# Designing a nanobody against a Microbulbifer tetratricopeptide repeat protein

The target is a tetratricopeptide repeat-containing protein from Microbulbifer.

Target sequence: MTNPIIARLRAQLDQGRDSPLLRFGLGSALFNEKAYGEAAEHLQLCVEQMPDHSAAWKLLGRSQLALGDYDRARKAFTSGLEVARMKGDKQVEREIEVFLRKADKLAGN

Starting nanobody, numbered sequentially along the chain: DVQLQASGGGSVQAGGSLRLSCVASQNIDDFDLLGWYRQVPGSQRERVALIAGKRGSYAGSVEGRFTISRDNAKNSIYLQMNNLKPEDSAVYYCRAVGGRAYWGQGTQVTVSS

Backbone model:
Amino acid sequence: MTNPIIARLRAQLDQGRDSPLLRFGLGSALFNEKAYGEAAEHLQLCVEQMPDHSAAWKLLGRSQLALGDYDRARKAFTSGLEVARMKGDKQVEREIEVFLRKADKLAGN
Amino acid sequence: DVQLQASGGGSVQAGGSLRLSCVASQNIDDFDLLGWYRQVPGSQRERVALIAGKRGSYAGSVEGRFTISRDNAKNSIYLQMNNLKPEDSAVYYCRAVGGRAYWGQGTQVTVSS
């Protein structure tokens, strides 16, 4: 069974309605379904269109972490941290710092 | 160690244009996020433009006037600044973020009334 939200967003994408908002929504929904590879693909395109989207960098990093790609996860978290600090988003900054430490530990193990 | 070499600053009249360049000492494909920041004495550095793919994201005060771009073959990023205003006067810094984050040396931009 395809998640109705995912199906709707994919249909919009097929109609040519491509935007960072759509990519983030689709990536988020796929992440919640634990489809981390697909989530990372959409979130990557999201940050390429909207590099100042700190939550998208965070979720991209979390997707890469779940896939065991600790190098890519670390890179995504580092970019998200830069953006969160520049925007003054302390909540996202703190969350990314936790995930970055986890990624660093797993990459060093 | 990564070095970022910024250039292209100078003095121009309001309404003029400048193009800033930043050359990296290694392949810029290694960085997920590249950008330009600026700083006026006594203030914090502020984001001017960021790029993670082909499309830039801009501070509201420069949108429509400034364009960030990258040329991977030349290991360079650029900031095209059009319709310059006196409030754009600042030291401009390039930024590269990957596994680690790096600052370039600043280049001064001065816009006269």
């Amino acid at each position: 069974m395809t998640n109705p939200i995912i199906a709707r967003l994919r249909a919009q994408l097929d109609q040519g309605r491509d935007s960072p908002l759509l990519r983030f929504g689709l990536g988020s929904a796929l992440f919640n379904e634990k489809a981390y590879g697909e989530a990372a693909e959409h979130l990557q395109l999201c940050v390429e269109q909207m590099p100042d989207h700190s939550a998208a960098w965070k979720l991209l990093g979390r997707s890469q972490l779940a896939l065991g790609d600790y190098d890519r996860a670390r890179k995504a978290f580092t970019s998200g941290l830069e953006v969160a600090r520049m925007k003054g988003d302390k909540q996202v900054e703190r969350e990314i710092e936790v995930f970055l430490r986890k990624a660093d530990k797993l990459a060093g193990n | 160690d990564v070095q970022l070499q910024a250039s292209g600053g100078g003095s121009v009249q309001a309404g003029g244009s400048l193009r800033l360049s930043c050359v990296a000492s290694q392949n810029i494909d290694d960085f997920d996020l590249l950008g330009w920041y600026r700083q006026v004495p006594g203030s914090q550095r502020e984001r001017v433009a960021l790029i993670a793919g082909k499309r830039g994201s801009y501070a509201g005060s420069v949108e429509g006037r400034f364009t960030i771009s990258r040329d991977n073959a030349k290991n360079s990023i650029y900031l095209q600044m059009n319709n310059l205003k006196p409030e754009d006067s600042a030291v401009y810094y390039c930024r590269a973020v990957g596994g680690r984050a790096y600052w370039g040396q600043g280049t001064q931009v001065t816009v006269s009334s």

All structures here are computed, and the effect of each mutation is inferred from the predicted interface rather than measured.

## CDR2 and the target's P51–D52 loop

Relative to the working design, which for now is the starting nanobody, L50V is predicted to bind far worse. The binder's L50, in CDR2, rests against the target's loop residues P51 and D52. With valine there, the nanobody can no longer be placed reliably on the target. Valine is also hydrophobic, but it is shorter and branches next to the backbone, so it may fail to reach the surface that leucine covers.

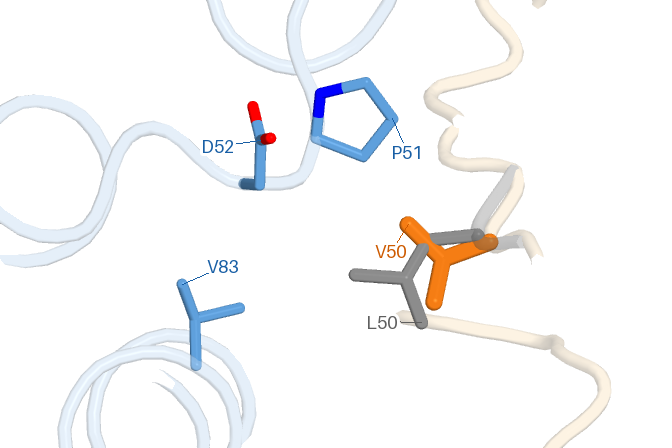
L50V laid onto the earlier design's pose near target P51, D52 and V83, with the old side chain in gray, the new one in orange and the target's residues in blue. Here and below, any dashes link polar atoms that lie close in one sampled model; the text counts only contacts that most of the models share.

The A52D mutant is judged a much weaker binder in prediction. The binder's A52, also in CDR2, sets its methyl group against target P51 and W57, and the mutant has no dependable binding mode. A likely reason is that aspartate must shed water to sit against these largely nonpolar rings, which offer its charge little in return.

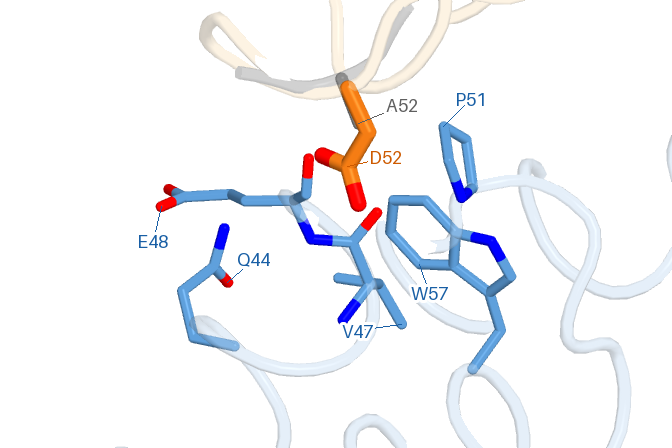
A52D laid onto the earlier design's pose, with target Q44, V47, E48, P51 and W57.

## CDR3 and CDR1 along the target's helical face

For G98S, predicted affinity falls sharply. The binder's G98, in CDR3, only grazes target K75 and T78, yet adding even serine's small side chain leaves the complex uncertain. Such slight contact does not explain the loss. Glycine can adopt backbone angles that other residues find costly, and the loop may depend on that freedom.

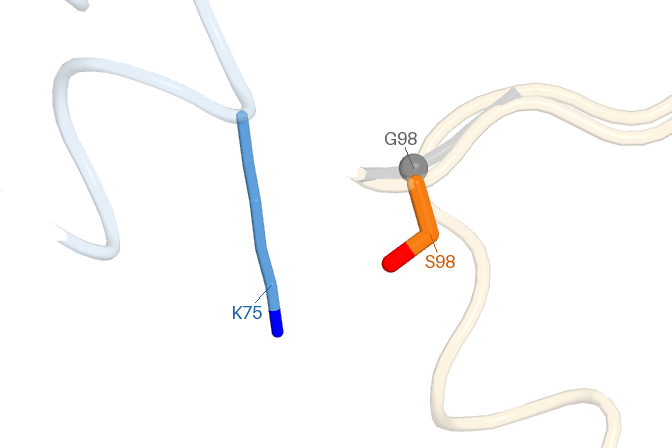
G98S beside target K75.

G98H probably binds far worse than the working design. Histidine brings a polar ring to the same spot by the target's K75 and T78, but no trustworthy arrangement of the two proteins emerges. Since both a small and a large side chain fare badly, losing glycine may matter more than what replaces it.

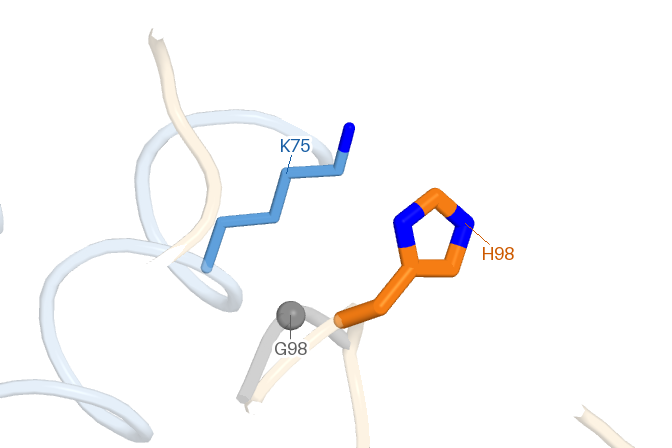
G98H beside target K75.

The computed verdict on L33N is much poorer binding. The binder's L33, in CDR1, lies against S79 and E82 on a target helix. Asparagine is close to leucine in size, and its amide could in principle hydrogen bond to either residue, but the mutant finds no convincing placement. Leucine's fit seems to matter here, a reminder that polar target residues also have carbon atoms to pack against.

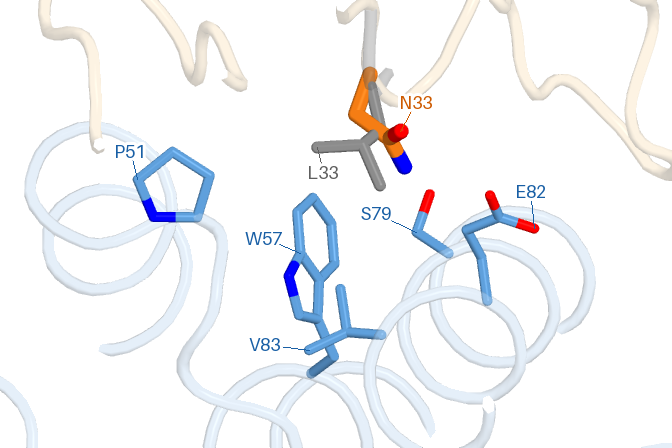
L33N laid onto the earlier design's pose, with target P51, W57, S79, E82 and V83.

With G98Y, modelled affinity is diminished. Tyrosine could lay its ring along the side chain of target K75, which the binder's glycine scarcely reaches, but again the binding mode is unresolved. The drop is less severe than with serine or histidine, so the penalty does not simply grow with size. All three results are consistent with CDR3 needing glycine at this position.

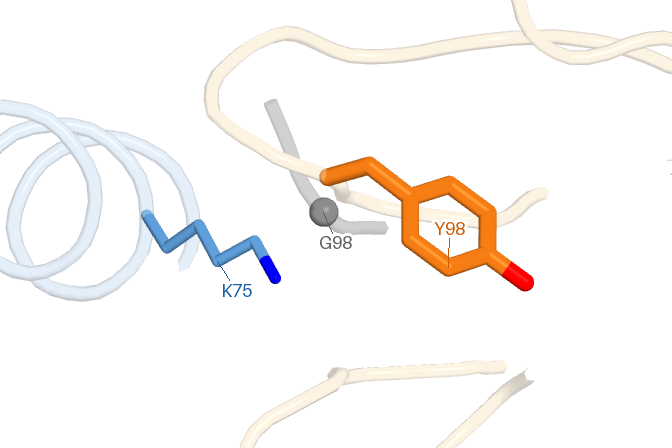
G98Y beside target K75.

## Back to CDR2 and the target loop

Compared with the working design, L50Y is expected to bind far worse. A long, flat aromatic side chain replaces the binder leucine that meets target P51 and D52, and no reliable complex results. Tyrosine may crowd the loop where valine fell short of it. Together, the two mutants suggest that this site selects for leucine's shape as well as its hydrophobicity.

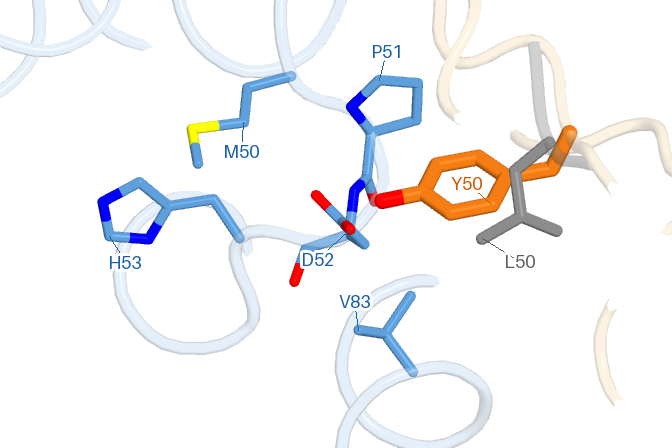
L50Y laid onto the earlier design's pose, with target M50, P51, D52, H53 and V83.

The S57N mutant is judged to have better predicted binding, and it becomes the working design. The binder's S57, in CDR2, touches target P51 and D52 and hydrogen bonds to D52. Asparagine keeps only the contact with P51, so the contacts do not explain the gain. It remains neutral and polar, which may suit a position beside an acidic loop, and the serine's hydrogen bond appears to be dispensable.

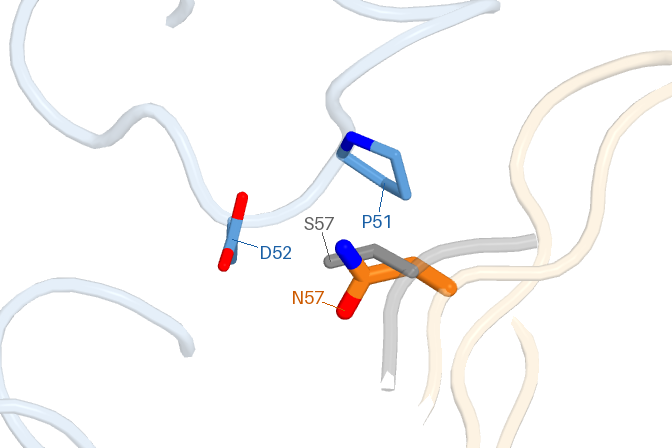
S57N with target P51 and D52.

## Around the target's E82 and D52

For V97T, made on the design that now carries N57, predicted affinity drops steeply. The binder's V97, in CDR3, nestles against target T78, S79 and E82. Threonine has nearly the same shape, with a hydroxyl in place of one methyl group. It stays against T78 and gains a hydrogen bond to E82, but loses the packing on S79 and E82. The new bond apparently does not repay that loss, perhaps because both partners could already bond to water.

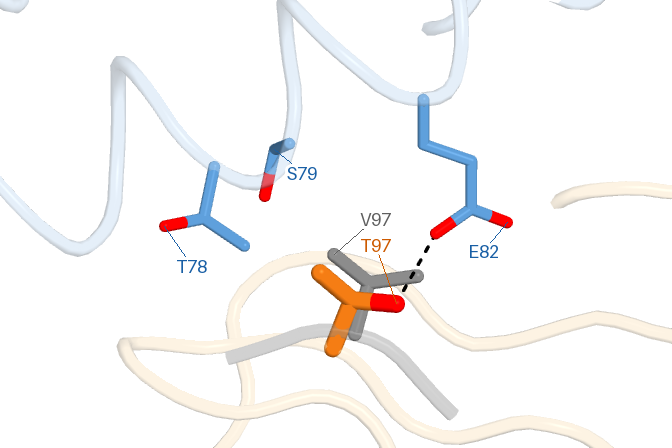
V97T with target T78, S79 and E82.

N57E probably binds far worse than the working design. The binder's N57 leans on target P51, and with glutamate in its place the nanobody's position becomes uncertain. The neighboring target residue is D52, so repulsion between carboxylates is a plausible cause, although the extra length could contribute. Serine and asparagine, both accepted here, are shorter and uncharged.

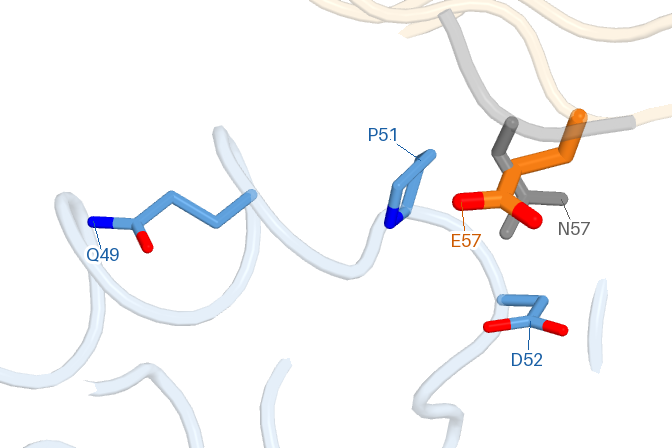
N57E with target Q49, P51 and D52.

The L33M mutant is assessed as much weaker in computed binding. Methionine is often a mild substitute for leucine, but here the binder's contact with target S79 and E82 gives way to a complex that cannot be modelled with confidence. Being hydrophobic is evidently not enough. A longer, unbranched, more flexible chain may fill this space less well than leucine's forked tip.

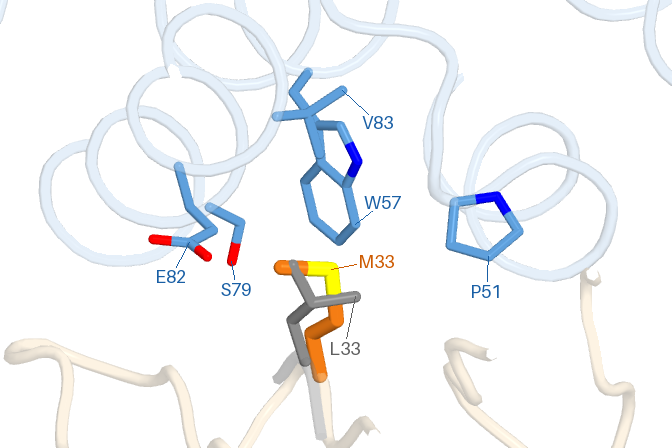
L33M with target P51, W57, S79, E82 and V83.

With R95Y, expected affinity is greatly reduced. The binder's R95, at the base of CDR3, lies along target E82 and forms a salt bridge with it. Tyrosine cannot supply the positive charge, and the mutant settles into no clear binding mode. Losing the ion pair is the likeliest cause, though the rigid ring may also fit badly.

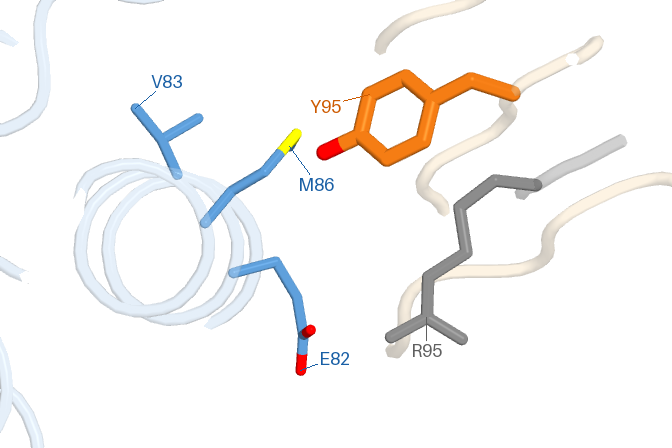
R95Y with target E82, V83 and M86.

## CDR1, CDR3 and the surface from the target's W57 to S79

Relative to the working design, L33I is predicted to bind far worse. Isoleucine has exactly the same atoms as leucine, with the branch moved next to the backbone. Even so, the binder's packing against target S79 and E82 is replaced by an unreliable complex. This points to shape, either in how the side chain meets the helix or in how it supports the nanobody's own loops.

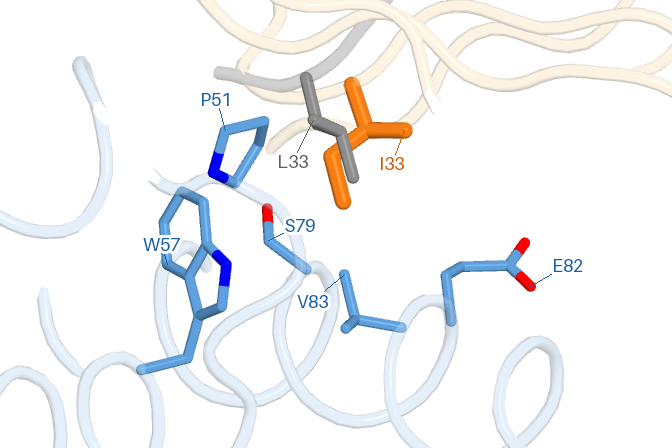
L33I with target P51, W57, S79, E82 and V83.

The D32Y mutant is judged the better binder in prediction, and it is carried forward alongside N57. The binder's D32, in CDR1, touches only target W57. Tyrosine keeps that contact and extends to target K75 and A76. A tryptophan ring, the carbon chain of a lysine and an alanine methyl make a largely nonpolar surface, which probably suits an aromatic ring better than a short, charged side chain.

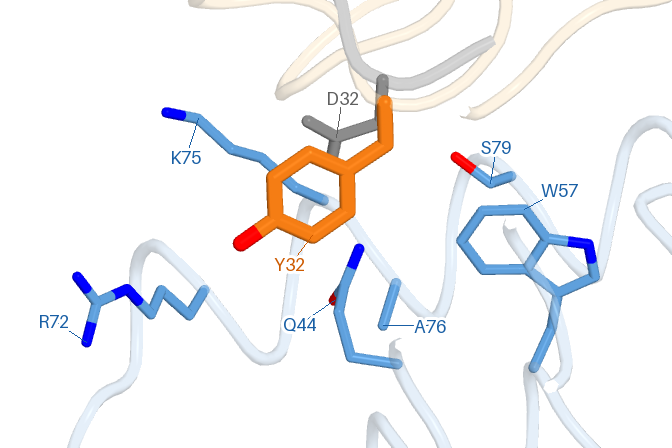
D32Y with target Q44, W57, R72, K75, A76 and S79.

For G99L, predicted affinity improves, and the mutation joins Y32 and N57 in the working design. The binder's G99, in CDR3, makes a backbone hydrogen bond to target R74. Leucine gives that up and instead lies across target D71, R74 and K75, while a new backbone hydrogen bond appears between binder D30 and target K75. These target residues are charged at their tips, but the long stems of arginine and lysine can support a hydrophobic side chain. The added packing and the new bond may both contribute. Unlike its neighbor G98, this glycine appears to be replaceable.

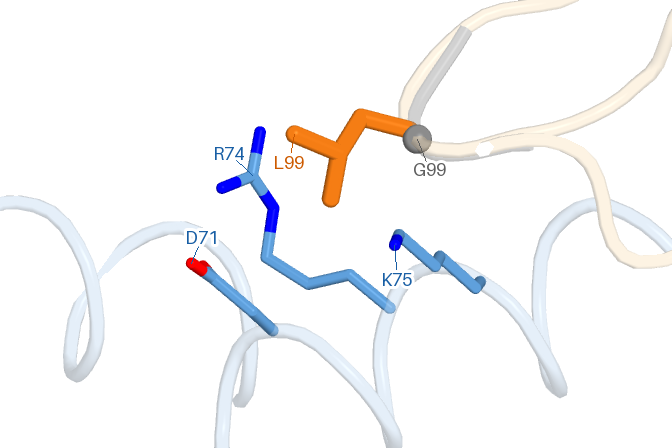
G99L with target D71, R74 and K75.

L33V probably binds far worse than the working design. The binder's valine still meets target S79 and now touches W57, but it loses leucine's contact with E82. The shorter side chain seems unable to span the same stretch of helix. As with asparagine, methionine and isoleucine, the result suggests a site closely matched to leucine's length and branching, so L33 stays.

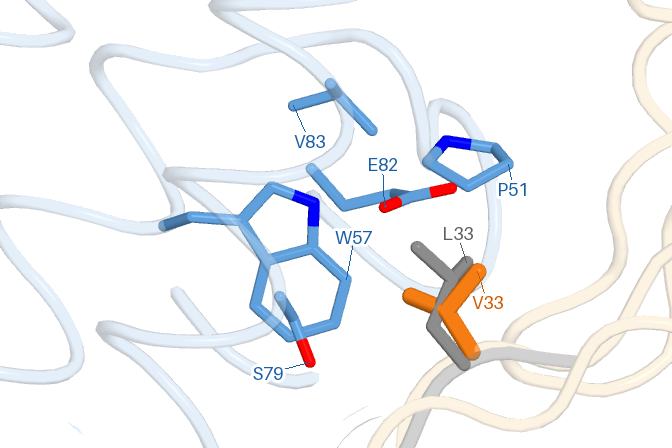
L33V with target P51, W57, S79, E82 and V83.

## The assembled interface

The best design overall is D32Y+S57N+G99L. It is predicted to bind far better than the starting nanobody, and its interface is modelled with confidence.

Final sequence: DVQLQASGGGSVQAGGSLRLSCVASQNIDDFYLLGWYRQVPGSQRERVALIAGKRGNYAGSVEGRFTISRDNAKNSIYLQMNNLKPEDSAVYYCRAVGLRAYWGQGTQVTVSS

In this complex, the binder's Y32 also reaches target R72, and its N57 touches both P51 and D52. Binder L50 now rests on target P51 and M86, while A52 rests on W57.

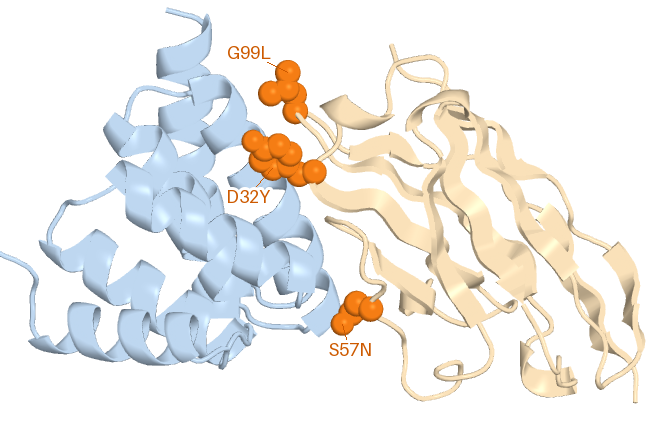
The whole final complex, with the target in pale blue, the binder in pale orange and the side chains that differ from the start as orange spheres.

## What this target wants from a binder

The predictions favor a closely fitted nonpolar center with polar partners for the target's acidic residues. Against the helix bearing target T78, S79 and E82, they favor leucine at binder position 33 and valine at 97. Near target P51 and W57, they favor leucine at binder position 50 and a small alanine at 52. Target E82 pairs with binder R95 and hydrogen bonds to framework Y37, while target D52 forms a salt bridge with framework R47. Those two framework residues were not mutated, so their importance rests on the modelled contacts alone.

The predicted gains come from an aromatic ring at binder position 32, against target W57, R72, K75 and A76; a leucine at 99, across target D71, R74 and K75; and a neutral asparagine at 57, beside the target's P51–D52 loop.

The predictions argue against acidic side chains at binder positions 52 and 57, against replacing R95 or G98, and against trading V97's packing for a hydrogen bond. They also disfavor reshaping the binder's L33 or L50, where even substitutions that look conservative carry a large computed cost.